The target is a bacterial DinB-like domain-containing protein.

Target sequence: MDTAARKKLIEQYRDGYRVMSEALKGISERELDARLPGKWSVREIVHHLADSEIVAAVRLRRIVAEDRPGIRATDMGGYARRLFYDRPIEGSMELFRIVRSSTAEILDRMTDAEWSREGIQSDGGRFPAEKWLDIFARHAETHADQIRRTRAGGK

Starting minibinder sequence: MSLKEEVEEAIKELYKKTGDEFLLKLYEELMSGRGLPPIEILVQLYIYYFSKRVKKAYEKAMEEIHK

Computed backbone of the complex, before any changes:
Amino acid sequence: MDTAARKKLIEQYRDGYRVMSEALKGISERELDARLPGKWSVREIVHHLADSEIVAAVRLRRIVAEDRPGIRATDMGGYARRLFYDRPIEGSMELFRIVRSSTAEILDRMTDAEWSREGIQSDGGRFPAEKWLDIFARHAETHADQIRRTRAGGK
Amino acid sequence: MSLKEEVEEAIKELYKKTGDEFLLKLYEELMSGRGLPPIEILVQLYIYYFSKRVKKAYEKAMEEIHK
């Protein structure tokens, strides 16, 4: 990944709060609890996004600060079942905003040396910081798309 | 092949190679219909495992979302 492509992904990452806020614009309590058959509600998607962001933010920090840390599996489905995803969304949205703001400050200061730092995947593969960015720059948009589809079909 | 079918095959392939019990949890998530969406399971596979199949499925899914 070259420097220009990396900078574009950081901008996309930073824009994620706006993207999520737009997907949620004008949402009612009824719409928050709407779901397509067998799928998550909008409320659950928001809480998943926030918890996933916490885990991702810690993972990035470990990759940059530690020497080849193990990338440990996190049971995100278990989080959805056990962390009370029926809560109001405002706390999770604020958490998402602040965690991304803090993480973006770190991303902005990273040089090629930091971008090549890596974790070790479950099967011994490499997980460099640059791969982290590629995944998490797109993650908010993936869930914003999911929210829009749920709102459109949850009538 | 649907995204769900691609993810199912990727889990089976990785489990055959690794025997990792976490993959059994992801399989249950995929099959339950109430668990993680297939796209998030794919993201998890891409984070934790080195696999050409998973990488290809991930990039295809991202192209579809960004259309």

All structures and mutation effects described here were predicted by computation rather than measured.

## Round 1: position 34

Mutating the binder's arginine 34 to phenylalanine was strongly disfavored by the calculation. In the starting design, which remained the reference, this loop residue only grazed the target's Gly38 and Trp40. The mutant had no reliable binding pose. An exposed loop may suit a flexible, charged side chain better than a hydrophobic ring, but such faint contacts do not explain the loss.

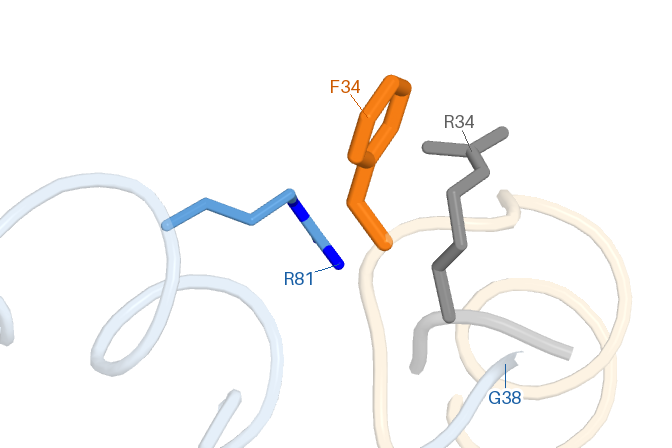
Arginine 34 to phenylalanine, overlaid on the earlier pose near the target's Gly38 and Arg81, with the old side chain gray, the new one orange and target residues blue. Here and below, any dashes link polar atoms that lie close in one sampled model; the text follows the consensus of the predictions, so the two can differ.

## Round 2: position 43

Changing valine 43 to isoleucine, in the binder's third helix, was predicted to strengthen binding. Valine had brushed the target's Ile135, and isoleucine also reached His139 and Thr142, though only lightly. The extra carbon probably filled a little space while preserving the branched, hydrophobic character. This design became the reference.

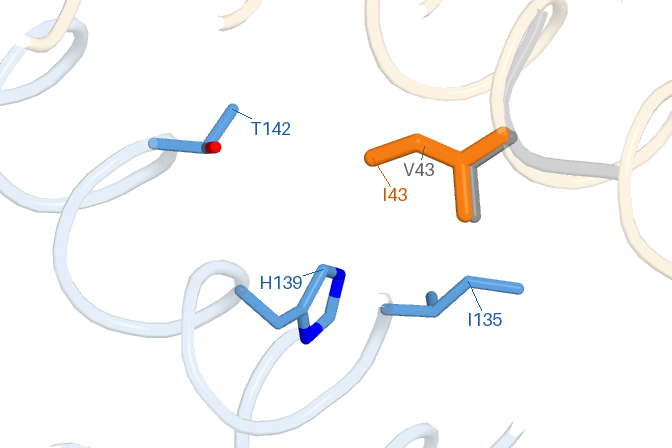
Valine 43 to isoleucine, with the target's Ile135, His139 and Thr142.

## Round 3: position 66

Histidine 66 to lysine left predicted binding essentially unchanged, and the reference stood. Near the end of the binder's fourth helix, histidine had rested against the target's Arg138 and Glu141 and hydrogen-bonded to the latter. Lysine made no lasting contact, so those interactions apparently contributed little.

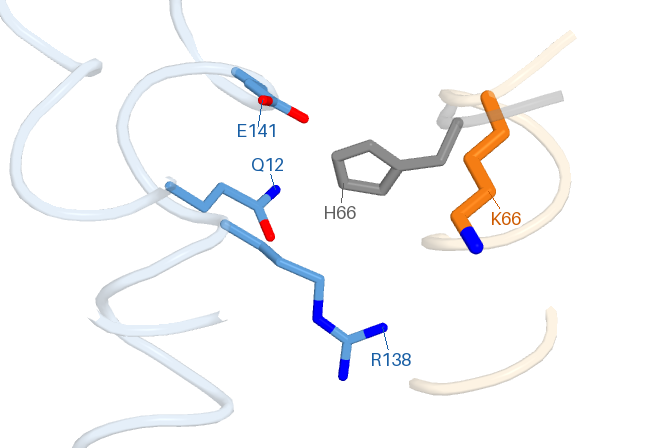
Histidine 66 to lysine, with the target's Gln12, Arg138 and Glu141.

## Round 4: positions 49 and 66

Tyrosine 49 to glutamine, together with histidine 66 to asparagine, was predicted to bind much worse and was discarded. In the loop after the binder's third helix, Tyr49 had lain against the target's Ser122 and Asp123, with a backbone hydrogen bond to Gln121. Glutamine retained only the Asp123 contact, and the binder's Asn66 had no stable partner.

The binder also shifted, breaking links from its Lys25, Tyr46 and Tyr48 to the target's Asp75, Gln121 and Arg59, respectively. Round 3 made position 49 the likelier cause, but this double mutation could not settle that.

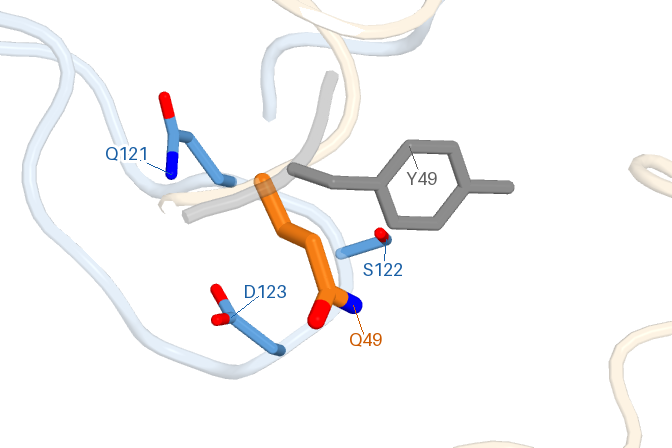
Tyrosine 49 to glutamine, with the target's Gln121, Ser122 and Asp123.

## Round 5: position 35

The predicted effect of glycine 35 to histidine was neutral. This binder loop position went from skimming the target's Trp40 to forming a backbone hydrogen bond with it and leaning on Arg81. The binder's Phe22 also gained contact with the target's Asp75. More contacts did not mean a better prediction, and glycine stayed.

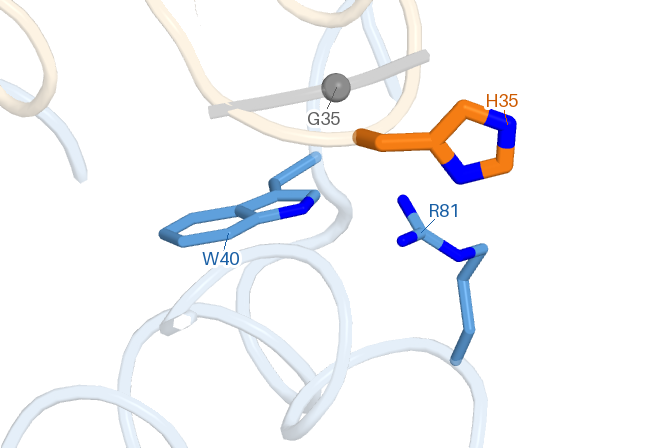
Glycine 35 to histidine, with the target's Trp40 and Arg81.

## Round 6: position 40

Replacing the binder's glutamate 40 with methionine had a strongly negative predicted effect. From the third helix, glutamate had hydrogen-bonded to the target's His48, His139 and His143. Methionine is similar in length but lacks the carboxylate that accepted those bonds, which plausibly explains why no dependable pose emerged. Glutamate was retained.

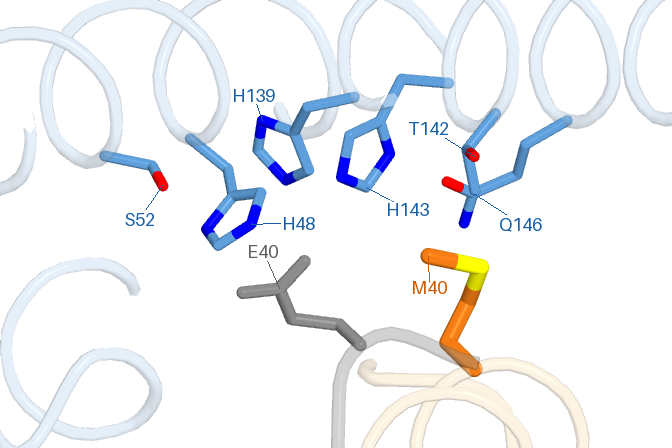
Glutamate 40 to methionine, overlaid on the earlier pose with the target's His48, Ser52, His139, Thr142, His143 and Gln146.

## Round 7: position 58

Tyrosine 58 to arginine, in the binder's fourth helix, was predicted to weaken binding and was dropped. Tyrosine had only brushed the target's Asp134, Ile135 and Arg138. Arginine formed a salt bridge with Asp134, hydrogen-bonded to its backbone and lay against Ile135, but it also brought positive charge close to Arg138. That repulsion, or the loss of the ring, may have outweighed the new bonds.

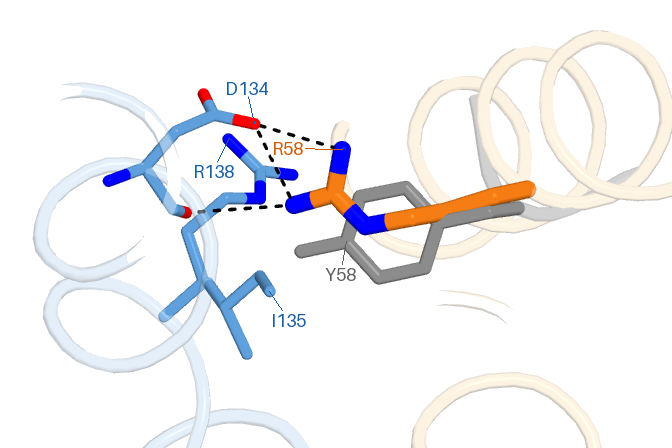
Tyrosine 58 to arginine, with the target's Asp134, Ile135 and Arg138.

## Round 8: position 29

The calculation heavily disfavored glutamate 29 to tyrosine, so the reference was unchanged. In the binder's second helix, glutamate had formed a salt bridge with the target's Arg81, despite sitting near the like-charged Asp75. With tyrosine, the binder could not be placed reliably. The charge pairing probably mattered, though the ring's bulk could also have interfered.

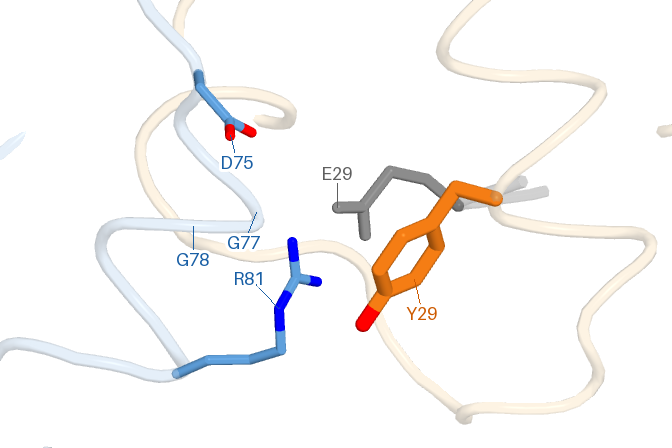
Glutamate 29 to tyrosine, overlaid on the earlier pose with the target's Asp75, Gly77, Gly78 and Arg81.

## Round 9: position 37

With proline 37 changed to phenylalanine, the design was predicted to bind far worse. Proline, in the loop before the binder's third helix, had rested on the target's Trp40, and the mutant found no convincing pose. Proline both restrains the backbone and fits compactly against aromatic rings, and phenylalanine may have sacrificed either benefit. Proline stayed.

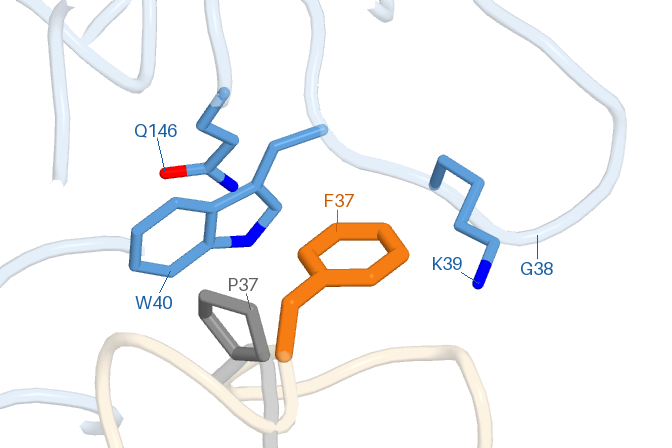
Proline 37 to phenylalanine, overlaid on the earlier pose with the target's Gly38, Lys39, Trp40 and Gln146.

## Round 10: position 49

Tyrosine 49 to leucine was predicted to weaken binding severely and was not kept. The binder's tyrosine had covered the target's Ser122 and Asp123, whereas the leucine variant had no trustworthy pose. Hydrophobicity alone seemed insufficient, perhaps because a branched side chain cannot reproduce a flat ring.

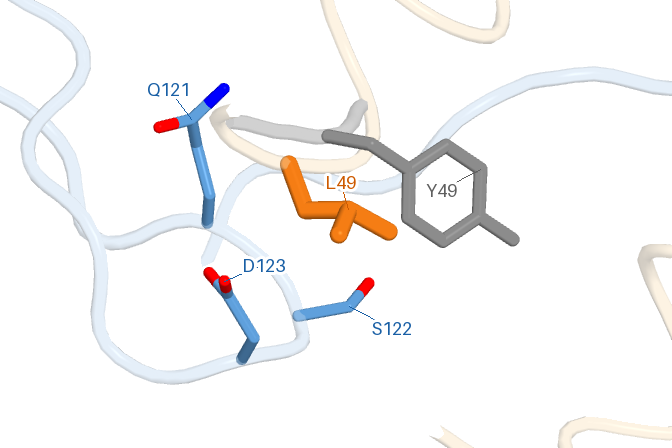
Tyrosine 49 to leucine, with the target's Gln121, Ser122 and Asp123.

## Round 11: position 49

The predicted effect of tyrosine 49 to glutamate was strongly negative, and the reference held. Glutamate still touched the target's Asp123, but set like charges together and lost the Ser122 contact and the backbone bond to Gln121. Farther away, the binder's Lys25 and Leu36 parted from the target's Asp75, Met76 and Gly77. Repulsion may have contributed, but uncharged replacements had also fared badly, making the missing tyrosine ring the likelier common cause.

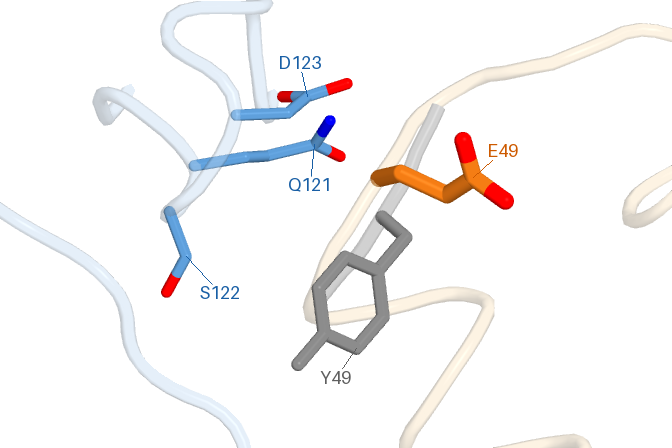
Tyrosine 49 to glutamate, with the target's Gln121, Ser122 and Asp123.

## Round 12: positions 46 and 50

Combining tyrosine 46 to arginine with phenylalanine 50 to aspartate was favored by the calculation, and the pair entered the reference. At the binder's position 46, in the third helix, arginine preserved backbone hydrogen bonds to the target's Gln121 and Lys131 and contact with Ile135. It added a salt bridge to Asp134, while approaching the like-charged Lys131. In the following binder loop, Asp50 made the same backbone bond to the target's Asp123 as phenylalanine had. This round alone could not assign the gain to either mutation.

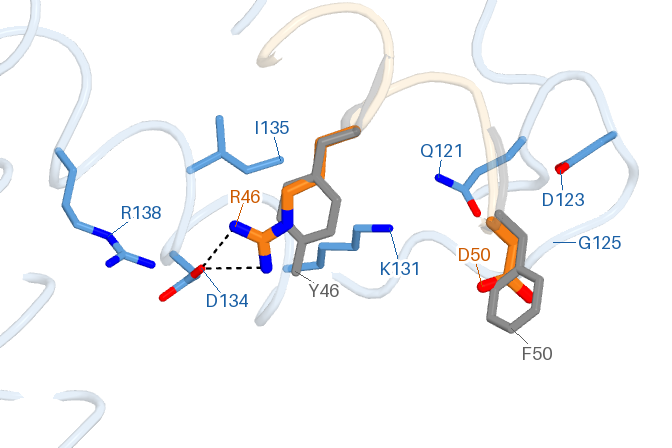
Tyrosine 46 to arginine and phenylalanine 50 to aspartate, with the target's Gln121, Asp123, Gly125, Lys131, Asp134, Ile135 and Arg138.

## Round 13: position 46

Reverting arginine 46 to tyrosine made little difference to predicted binding, so the reference kept arginine. Tyrosine gave up the salt bridge to the target's Asp134 and settled against Lys131 again, with the backbone bonds intact.

The previous gain therefore seemed to come mainly from the binder's Asp50, although its contacts did not show why. Aspartate may suit the loop's shape or solvent exposure better than phenylalanine.

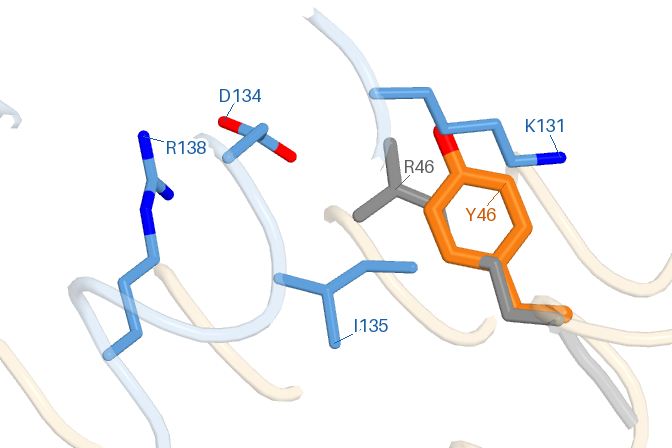
Arginine 46 to tyrosine, with the target's Lys131, Asp134, Ile135 and Arg138.

## Round 14: position 48

Tyrosine 48 to glutamine had a positive predicted effect and gave a new reference. At the end of the binder's third helix, tyrosine had lain against the target's Arg59, Ile71, Arg72 and Ala73, hydrogen-bonding to Arg59 and the Thr74 backbone. Glutamine instead bonded to the backbones of Ile71 and Arg72. It kept the backbone-to-backbone bond with Ser122 and added a side-chain bond to that residue.

A slim amide that both donates and accepts hydrogen bonds may fit this site better than a ring. Contacts also changed elsewhere, with the binder's Glu29 and Arg34 settling against the target's Gly77 and Arg81, respectively.

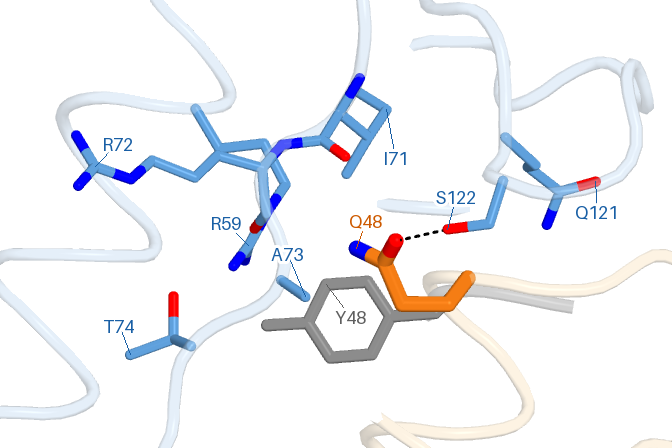
Tyrosine 48 to glutamine, with the target's Arg59, Ile71, Arg72, Ala73, Thr74, Gln121 and Ser122.

## Round 15: position 37

Proline 37 to leucine was predicted to bind worse and was set aside. Leucine traded proline's contact with the target's Trp40 for contacts with Lys39 and Gln146, and the binder's Arg34 left the target's Arg81. The penalty was milder than with phenylalanine, but both results suggested that proline's compact, rigid shape suited this loop.

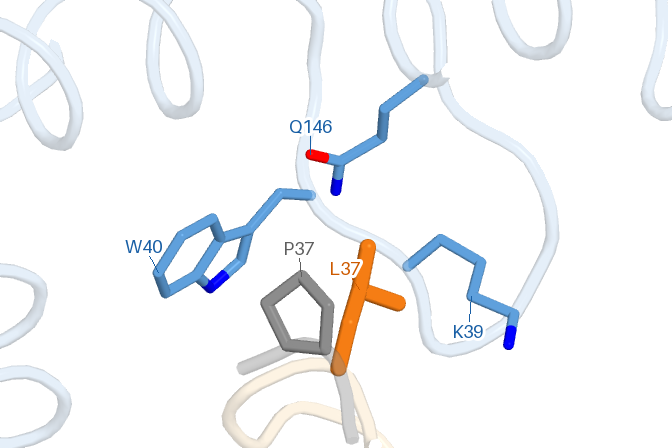
Proline 37 to leucine, with the target's Lys39, Trp40 and Gln146.

## Round 16: position 62

The calculation was indifferent to methionine 62 to leucine, and methionine stayed. Both side chains lay against the target's Arg138 from the binder's fourth helix, suggesting that either nonpolar shape would serve. A salt bridge from the binder's Glu59 to that arginine disappeared, along with its unfavorable approach to the target's Asp134.

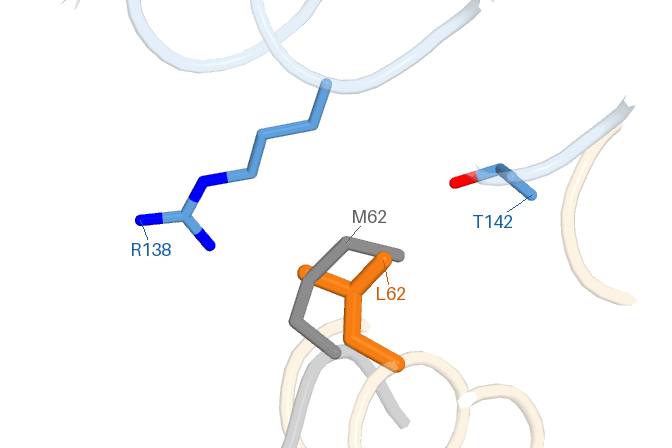
Methionine 62 to leucine, with the target's Arg138 and Thr142.

## Round 17: position 65

Isoleucine 65 to asparagine was predicted to bind about as well as the reference and was not adopted. Isoleucine had rested on the target's Thr142 and Asp145, while asparagine merely grazed Asp145. As in round 3, contacts from the end of the binder's fourth helix appeared dispensable.

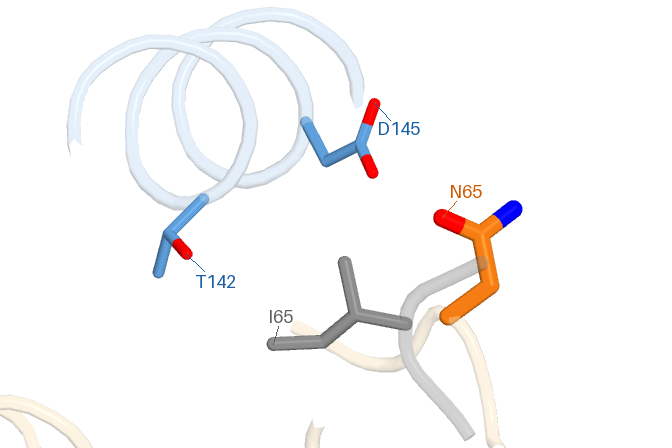
Isoleucine 65 to asparagine, with the target's Thr142 and Asp145.

## The final design

The best design was the reference from round 14, carrying valine 43 to isoleucine, tyrosine 46 to arginine, tyrosine 48 to glutamine and phenylalanine 50 to aspartate. It was predicted to bind far better than the starting design, with a confidently modelled interface.

Final sequence: MSLKEEVEEAIKELYKKTGDEFLLKLYEELMSGRGLPPIEILIQLRIQYDSKRVKKAYEKAMEEIHK

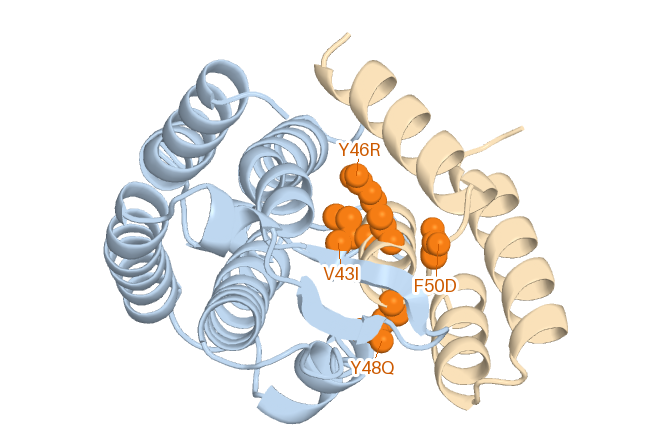
The whole final complex, with the target pale blue, the binder pale orange and side chains that differ from the start as orange spheres.

## What the target wants from a binder

The predictions favored an interface built on the binder's third helix and its flanking loops. They called for a carboxylate at position 40 facing the target's His48, His139 and His143, and backbone hydrogen bonds from positions 46 to 50 to the target's Gln121, Ser122 and Asp123. Along that helix and the next loop, the preferred binder residues were isoleucine at 43, glutamine at 48, tyrosine at 49 and probably aspartate at 50, with either arginine or tyrosine at 46.

Elsewhere, the predictions favored keeping the binder's Glu29 opposite the target's Arg81, and its Pro37 on the target's Trp40. Binder positions 35, 62, 65 and 66 tolerated the single mutations tried. The changes to avoid were aromatic rings at 29, 34 or 37, leucine at 37, arginine at 58, and removal of the Glu40 carboxylate or the Tyr49 ring. An added salt bridge or hydrogen bond did not by itself ensure better predicted binding.